# A nanobody against 5-hydroxyisourate hydrolase

The surface that this nanobody covered on 5-hydroxyisourate hydrolase from Paenibacillaceae consisted of strands bearing leucines, histidines and glycines, bordered by loops and the enzyme's C-terminal tail.

Target sequence: MSGRLTTHVLDLSRGIPATGLTLQLWKLTDGISKLLCEEVTNNDGRLNAPLLEGREMEAGCYELLFMVGDYYRRADAKASADTQREMSFFLEQIPIRFHIESSMQHYHVPLLVAPGGYSTYRGS

Starting nanobody: QLQLVESGGGLVQAGGSLRLSCTASGSADVMGWFRQGPGKEREFVAYIIVVNGNTYYADSVKGRFTISRDNAKNTLYLQMNSLKSEDTAVYYCAAFRSSENSGFVWGKGTRVTVSS

In silico complex, binder last:
């Protein structure tokens, strides 16, 4: 029975799920990065399907890339004059590189994010 | 349903200290504190990752507040030192368990009043 790769994004500054946050999954082989998919979090801050499951679940080195700056920018889109300003954030993109040792195990890699910092851990 | 019960709030003079407690009815991946001052929106204070003990603090409380957890008692603490009038708020315990929740689960809150 194969395992799964999943994620969950929480917006710490608001204490809510991060809805509509774009993330990418990359596989790294011999110094070459290959984009596997790009997804957007739903209203629960999750994806509607696992990032990897079944035959796609392979051991190797992976990276999740979270587009947190774009997420924050959408929250600020109501600012008057923002067409004349370039908004930038301390954290624009957050890469989380990790290793899958067994295609039979469950890997949950959540992101807890605020503008000035973030945490991840292997969840259950 | 995961339930959180706060205690330890009260009246304290500026420069003083208080320790808040929060007992959880079950396990959580992340536990933390938020607060809501009079006429303000709820704001983040601190959290702790249960599995590894890593912590993160809001800039406004760094160096003054310490979050910790007693695994055996399933109890979260917030040690608040060098209290200021702007720390006056209702403090909410929060917890997150990814397998069961889309966001934080909240306690009912405990009031902290800092007088000058």

All structures and binding outcomes here were predicted by computer, not measured. Numbering is sequential along each chain and follows no antibody scheme, and residues belong to the nanobody unless assigned to the target. Each mutant was made from, and compared with, the best design so far, called the parent.

## Ser98Leu and Ser102Trp

Ser98 hydrogen-bonded to target His8, His108 and Arg46, while Ser102 bonded through its backbone to target His8 and touched target Asp44. Replacing them with leucine and tryptophan decreased predicted affinity. Leu98 kept the backbone bond to target Arg46 and lay against target His108, Tyr121 and Gly123, but Trp102 found no stable partner. The added packing probably did not repay the lost hydrogen bonds.

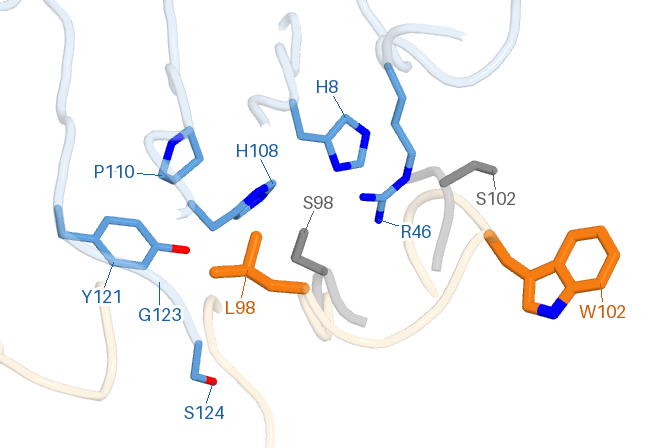
Ser98Leu and Ser102Trp near target His8, Arg46 and His108, with old side chains gray, new ones orange and target residues blue. These views use one predicted model apiece and draw its polar contacts as dashes; the description keeps to bonds found in a majority of the models.

## Tyr47Ile and Ser102Trp

Tyr47 rested on target Leu12 and Leu112 and hydrogen-bonded to target Ser119. Isoleucine here, again with tryptophan replacing Ser102, was expected to hurt binding. Ile47 reached only target Leu12, and Trp102 merely grazed the surface. Each substitution removed a hydrogen bond, so either could have been responsible.

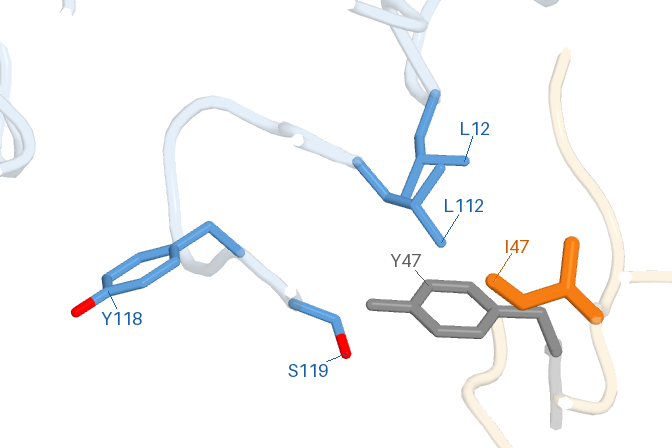
Tyr47Ile beside target Leu12, Leu112 and Ser119.

## Asn101Leu and Phe104Ala

The backbone of Asn101 bonded to target Arg46, and Phe104 covered target Leu10, Leu12 and Gly15. With leucine and alanine in their places, the modelled interface deteriorated. The mutant could not be placed reliably on the target, so lost hydrophobic cover at position 104 remained a conjecture.

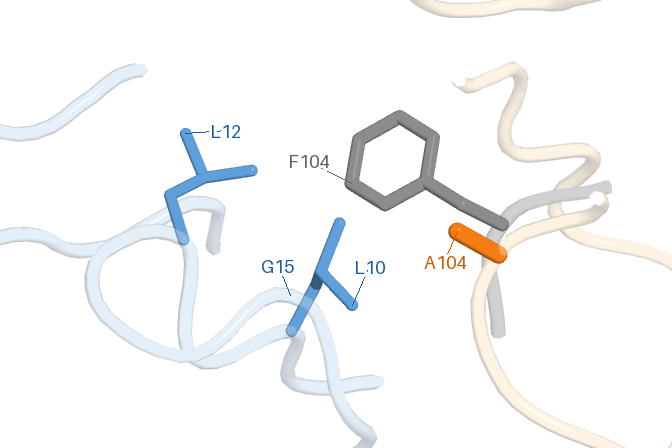
Phe104Ala with target Leu10, Leu12 and Gly15.

## Phe96His, Ser98Asp and Asn101Thr

Phe96 lay against target His8 and Leu10, Ser98 bonded to the two target histidines, and Asn101 to target Arg46. Substituting all three increased predicted affinity, and this mutant became the parent. His96 still touched target Leu10, and Asp98 and Thr101 kept their backbone bonds to target Arg46. Asp98 also hydrogen-bonded to target Tyr121 and the backbone of target Ser124. A carboxylate, which can accept several hydrogen bonds, plausibly secured the tail, although this mutant did not isolate its contribution.

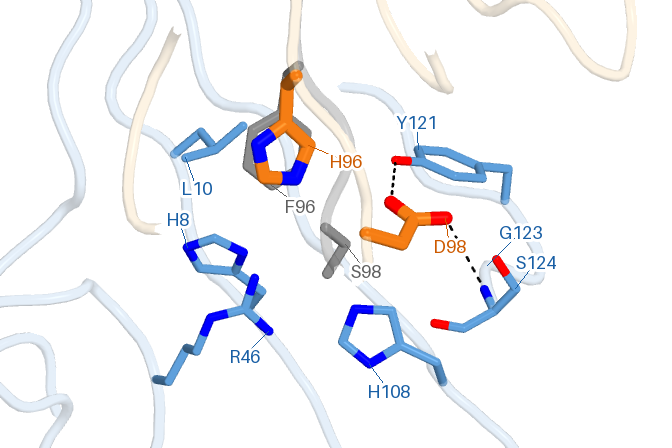
Ser98Asp and Phe96His among target His8, Leu10, Tyr121 and Ser124.

## Arg97Asn and Phe104Leu

Arg97 only brushed target Arg46, whereas Phe104 spanned target Leu10, Leu12 and Gly15. The modelled interface improved with asparagine and leucine, and both were carried forward. Asn97 remained peripheral, and Leu104 retained target Leu12 and Gly15. Elsewhere, Phe44 met target Pro115 and Tyr56 bonded to that proline's backbone, suggesting that the nanobody had settled more closely against this loop.

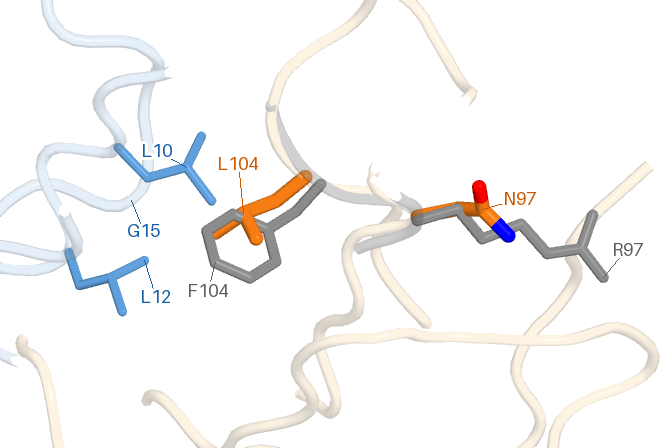
Phe104Leu and Arg97Asn, shown with target Leu10, Leu12 and Gly15.

## Tyr47Phe, Tyr56Gln and Leu104Ile

Tyr47 hydrogen-bonded to target Ser119, and Tyr56 to the backbone of target Pro115, Gly116 and Gly117. Leu104 touched target Leu12 and Gly15. Predicted affinity decreased sharply in the triple mutant. Phe47 preserved the packing without the hydrogen bond, Gln56 merely touched target Gly117, and Ile104 lost target Leu12. The missing tyrosine hydroxyls were a likely cause.

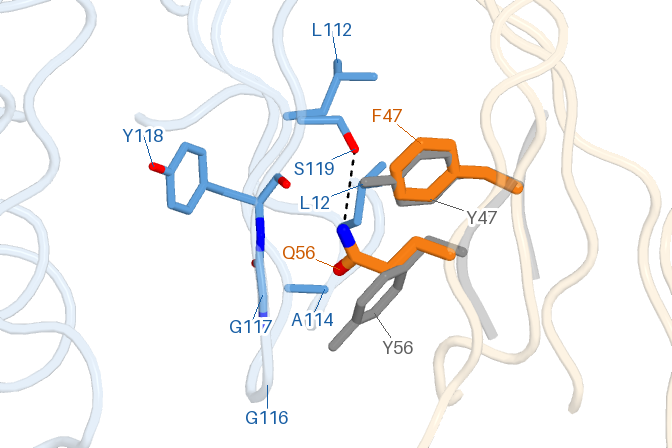
Tyr47Phe and Tyr56Gln near target Leu112, Gly116, Gly117 and Ser119.

## Asn97Arg, Glu100Pro and Thr101Gln

In this parent, Asn97 and Thr101 scarcely reached target Arg46, and Glu100 had no lasting contact. Together the substitutions were expected to hurt. Arg97 and Gln101 both made backbone bonds to target Arg46, while Tyr56 lost its bond to target Gly116. These contacts did not readily explain the result, though proline may have constrained the nanobody's loop unfavorably.

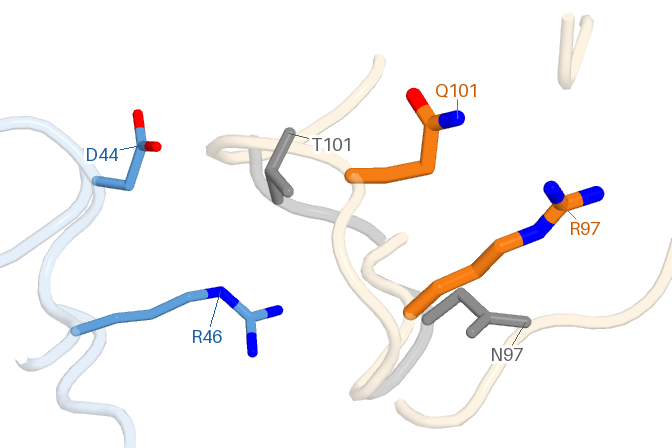
Thr101Gln and Asn97Arg near target Asp44 and Arg46.

## Ile49Leu, Thr101Asn and Leu104Asn

Ile49 bridged target Leu112 and Tyr121, Thr101 skimmed target Arg46, and Leu104 covered target Leu12 and Gly15. On substitution, the modelled interface deteriorated markedly. Both asparagines made backbone hydrogen bonds, but Leu49 lost target Leu112 and Asn104 lost target Leu12. Polar gains apparently could not replace hydrophobic contact with these leucines.

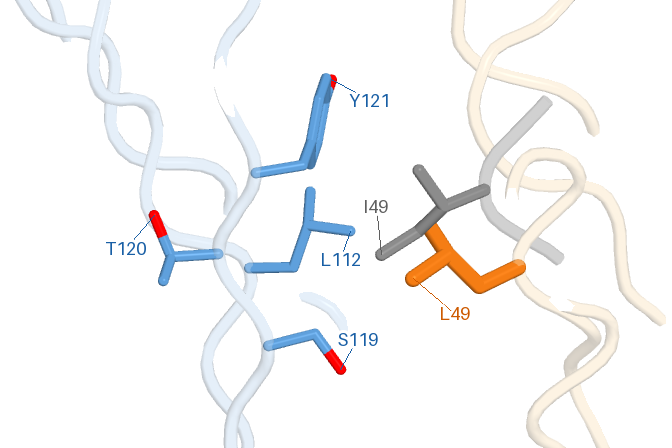
Ile49Leu beside target Leu112 and Tyr121.

## Tyr56Leu and Asp98Asn

Tyr56 bonded to the target backbone around Pro115, and Asp98 to target Tyr121 and Ser124. Leucine and asparagine lowered predicted affinity. Leu56 lay on target Gly117 and Tyr118 without hydrogen bonds, while Asn98 kept the bond to target Tyr121 but not to Ser124. Losing hold of the target backbone at either site could have mattered.

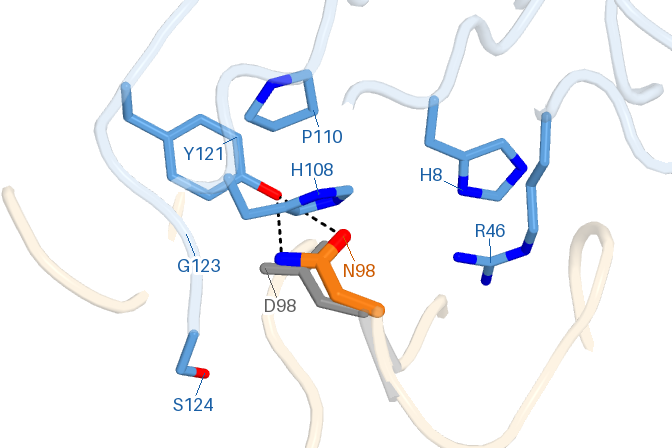
Asp98Asn among target Arg46, His108, Tyr121 and Ser124.

## Tyr47Phe and Asp98Tyr

This mutant removed the hydroxyl that bonded to target Ser119 and the carboxylate that held the target's tail. It was expected to hurt binding severely. Phe47 touched only target Leu12, and Tyr98 bonded to target Thr6 instead of the tail. Tyr56 also lost bonds to the target backbone, so the disturbance seemed to spread.

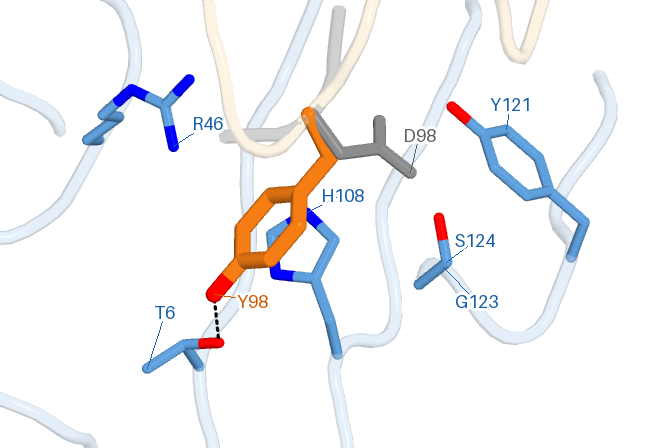
Asp98Tyr with target Thr6, His108, Tyr121 and Ser124.

## His96Phe, Glu100Lys and Thr101Asn

In the parent, His96 hydrogen-bonded to target His8 and touched target Leu10, Glu100 had no steady partner, and Thr101 grazed target Arg46. Predicted affinity decreased when all three changed. Phe96 contacted target His8 and Leu10 without a hydrogen bond, and Asn101 made a backbone bond to target Arg46. Asp98 gave up target Ser124 for bonds to the target histidines and a salt bridge with target Arg46, possibly a poor exchange.

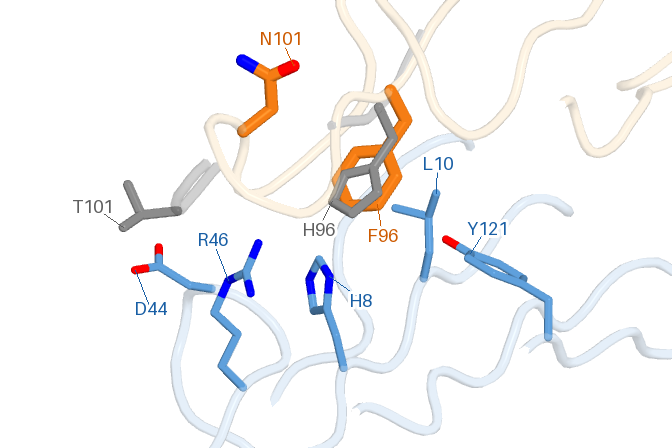
His96Phe and Thr101Asn near target His8, Leu10 and Arg46.

## Ile49Trp and Gly103Arg

Ile49 sat against target Leu112 and Tyr121, and Gly103 lay at the fringe of target Leu10 and Pro17. With both enlarged, the modelled interface deteriorated greatly. Arg103 formed a salt bridge with target Asp44, but the nanobody shifted: Trp49 lay on target Leu12 and Gly117 to Ser119, and Val30 left target Leu112 and Tyr121. The original arrangement probably could not accommodate the added bulk.

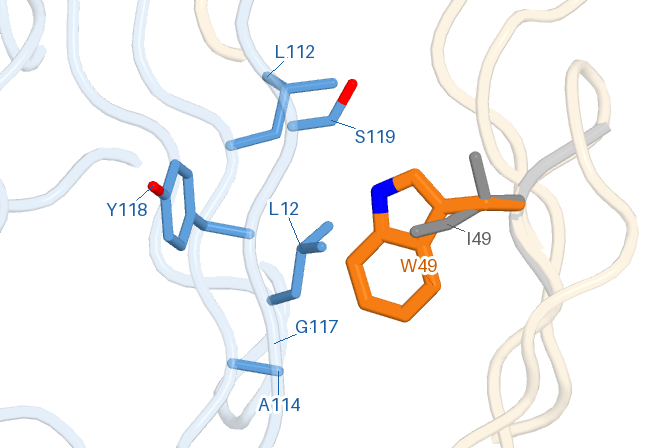
Ile49Trp near target Leu12, Leu112 and Tyr118, with the parent superimposed on the new pose.

## Ser99Arg and Glu100Tyr

Ser99 made only glancing contact with target Ser124, and Glu100 had no persistent partner. Arginine and tyrosine increased predicted affinity, giving a new parent. Arg99 rested against target Ser124, while Tyr100 remained unengaged. The longer arginine may have steadied the tail, although the change in loop charge could also have contributed.

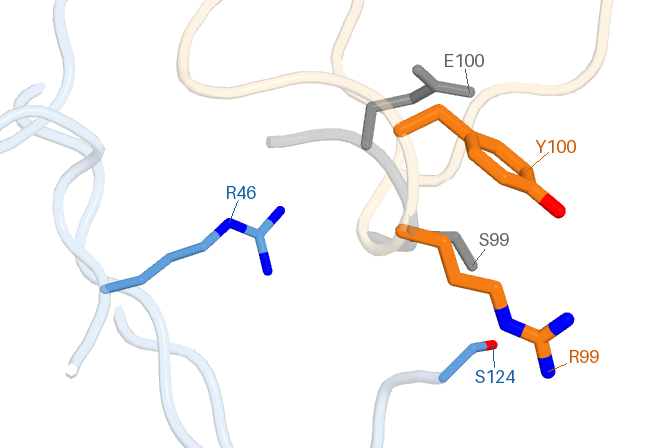
Ser99Arg and Glu100Tyr with target Arg46 and Ser124.

## Asp98Thr and Arg99Ser

Asp98 and Arg99 both engaged target Ser124, and the aspartate also bonded to target Tyr121. Threonine and serine were expected to hurt considerably. Thr98 bonded instead to target His8 and His108, much as the original serine had, and Ser99 hardly reached the target. Bonds to the histidines again seemed a poor substitute for holding the tail.

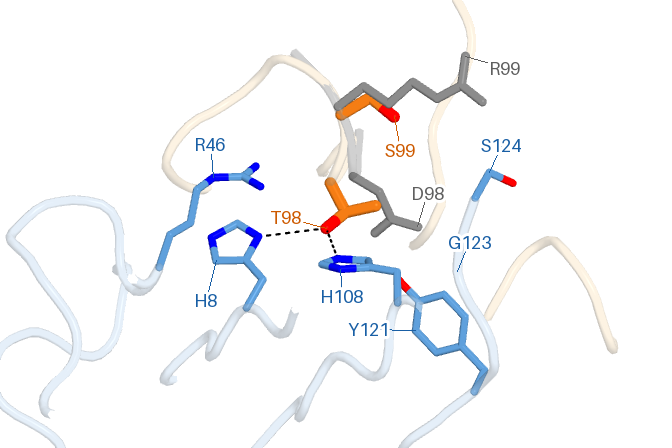
Asp98Thr and Arg99Ser among target His8, His108, Tyr121 and Ser124.

## Asp98Trp and Gly103Ile

Asp98 hydrogen-bonded to the target's tail, while Gly103 made little contact with target Leu10 and Pro17. Predicted affinity fell steeply with large hydrophobic residues at both positions. Trp98 lay against target His108 and Ser124 without bonding to the tail, and Ile103 met target Pro17. Ser102 lost its bond to target His8 and Leu104 left target Leu12, which suggested crowding of the nanobody's loop.

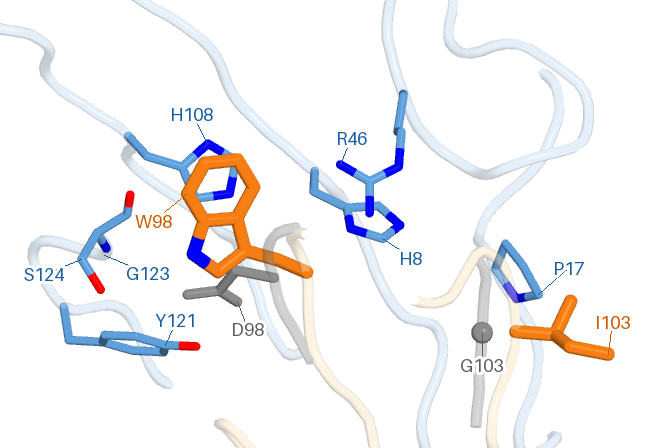
Asp98Trp and Gly103Ile near target Pro17, His108 and Ser124.

## Ile49Met, Thr101Trp and Ser102Leu

Ile49 touched target Leu112 and Tyr121, and the backbones of Thr101 and Ser102 bonded to target Arg46 and His8, respectively. The modelled interface deteriorated substantially in this mutant. Trp101 kept its backbone bond, but Leu102 did not, and Met49 exchanged target Leu112 for Ser119. Like leucine and tryptophan, methionine apparently lacked the shape to bridge target Leu112 and Tyr121.

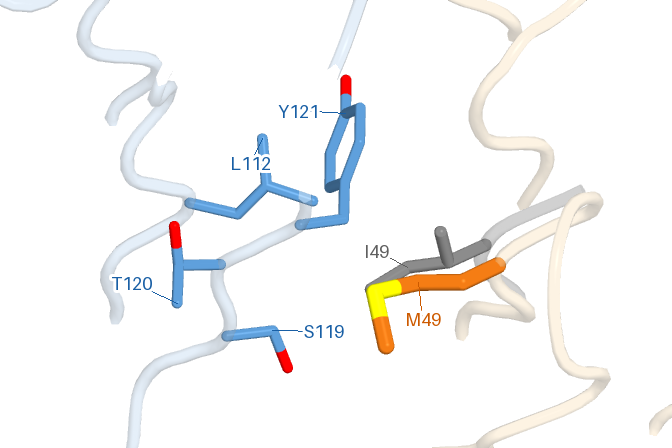
Ile49Met beside target Leu112, Ser119 and Tyr121.

## Asp98Ser and Leu104Phe

Asp98, bonded to the target's tail, and Leu104, lying on target Leu12 and Gly15, reverted to the starting residues. A large decrease in predicted affinity followed. Phe104 regained target Leu10, but Ser98 kept only its backbone bond to target Arg46, and Arg99 slipped off target Ser124. Release of the tail seemed the likelier cause.

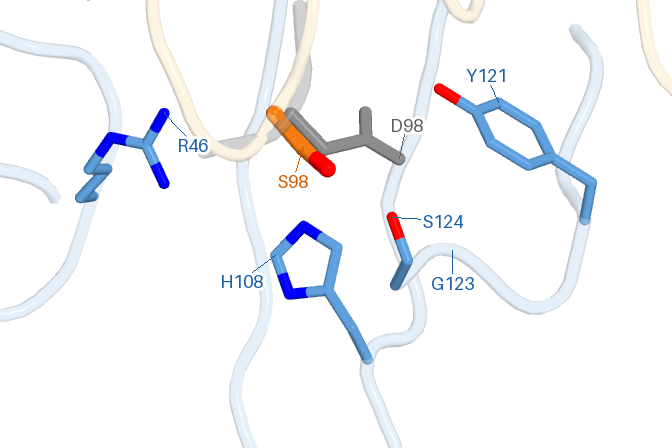
Asp98Ser with target Arg46, Tyr121 and Ser124.

## Asp29Ile and Arg99Asn

Asp29 lightly brushed target Tyr121 and Ser124, and Arg99 rested on the latter. Isoleucine and asparagine were expected to hurt binding greatly. Ile29 settled on target Tyr121 as Val30 lost it, Asn99 scarcely reached target Ser124, and Tyr47 lost packing against target Leu112 and Ser119. The new hydrophobic contact may have come at the expense of established ones.

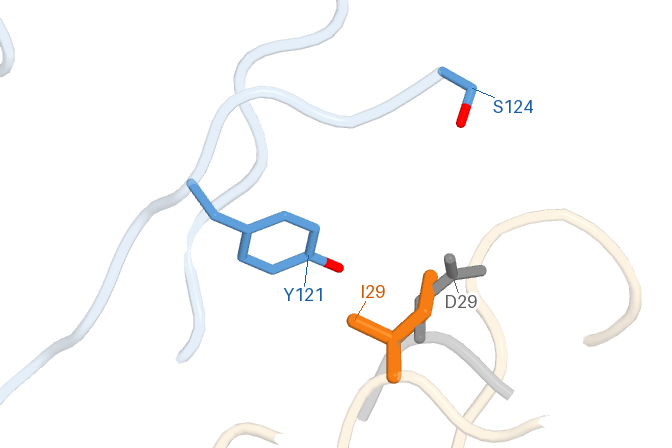
Asp29Ile beside target Tyr121 and Ser124.

## The resulting nanobody and the target's preferences

The best design overall was the Ser99Arg and Glu100Tyr mutant, which also carried Phe96His, Arg97Asn, Ser98Asp, Asn101Thr and Phe104Leu. Its predicted affinity was far above that of the starting nanobody, and its interface was modelled with confidence.

Final sequence: QLQLVESGGGLVQAGGSLRLSCTASGSADVMGWFRQGPGKEREFVAYIIVVNGNTYYADSVKGRFTISRDNAKNTLYLQMNSLKSEDTAVYYCAAHNDRYTSGLVWGKGTRVTVSS

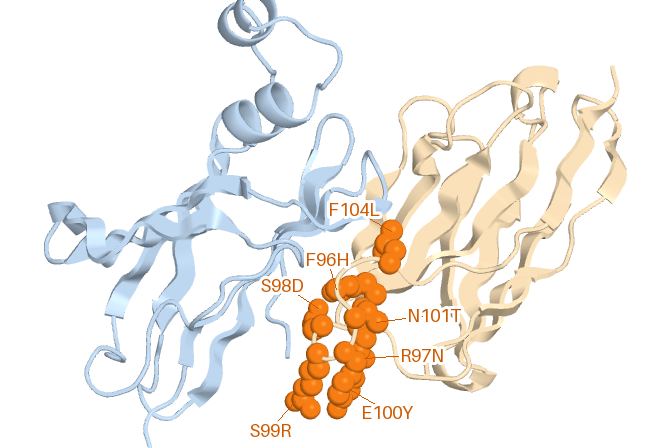
The final complex, with the target pale blue, the nanobody pale orange and side chains that differ from the start as orange spheres.

On the target's strands, the predictions favored closely fitted hydrophobic side chains: Val30 and Ile49 spanning target Leu112 and the adjoining Tyr121, and Phe34 and Leu104 over target Leu12 and Gly15. They also favored tyrosines at positions 47 and 56, which combined packing with hydrogen bonds to target Ser119 and the target backbone from Pro115 to Gly117.

At the polar edge, they favored aspartate at 98, bonded to target Tyr121 and Ser124, with a long arginine at 99 beside it. Histidine at 96 and a small serine at 102 supplied bonds to target His8.

The predictions disfavored replacing Asp98, reshaping Ile49, removing the tyrosine hydroxyls, adding bulk at 102 or 103, and making 104 tiny or polar. Because substitutions always came in groups, these single-position preferences remained inferences. A new salt bridge or hydrophobic contact was generally not favored when it cost packing on the target's leucines or the hold on its tail.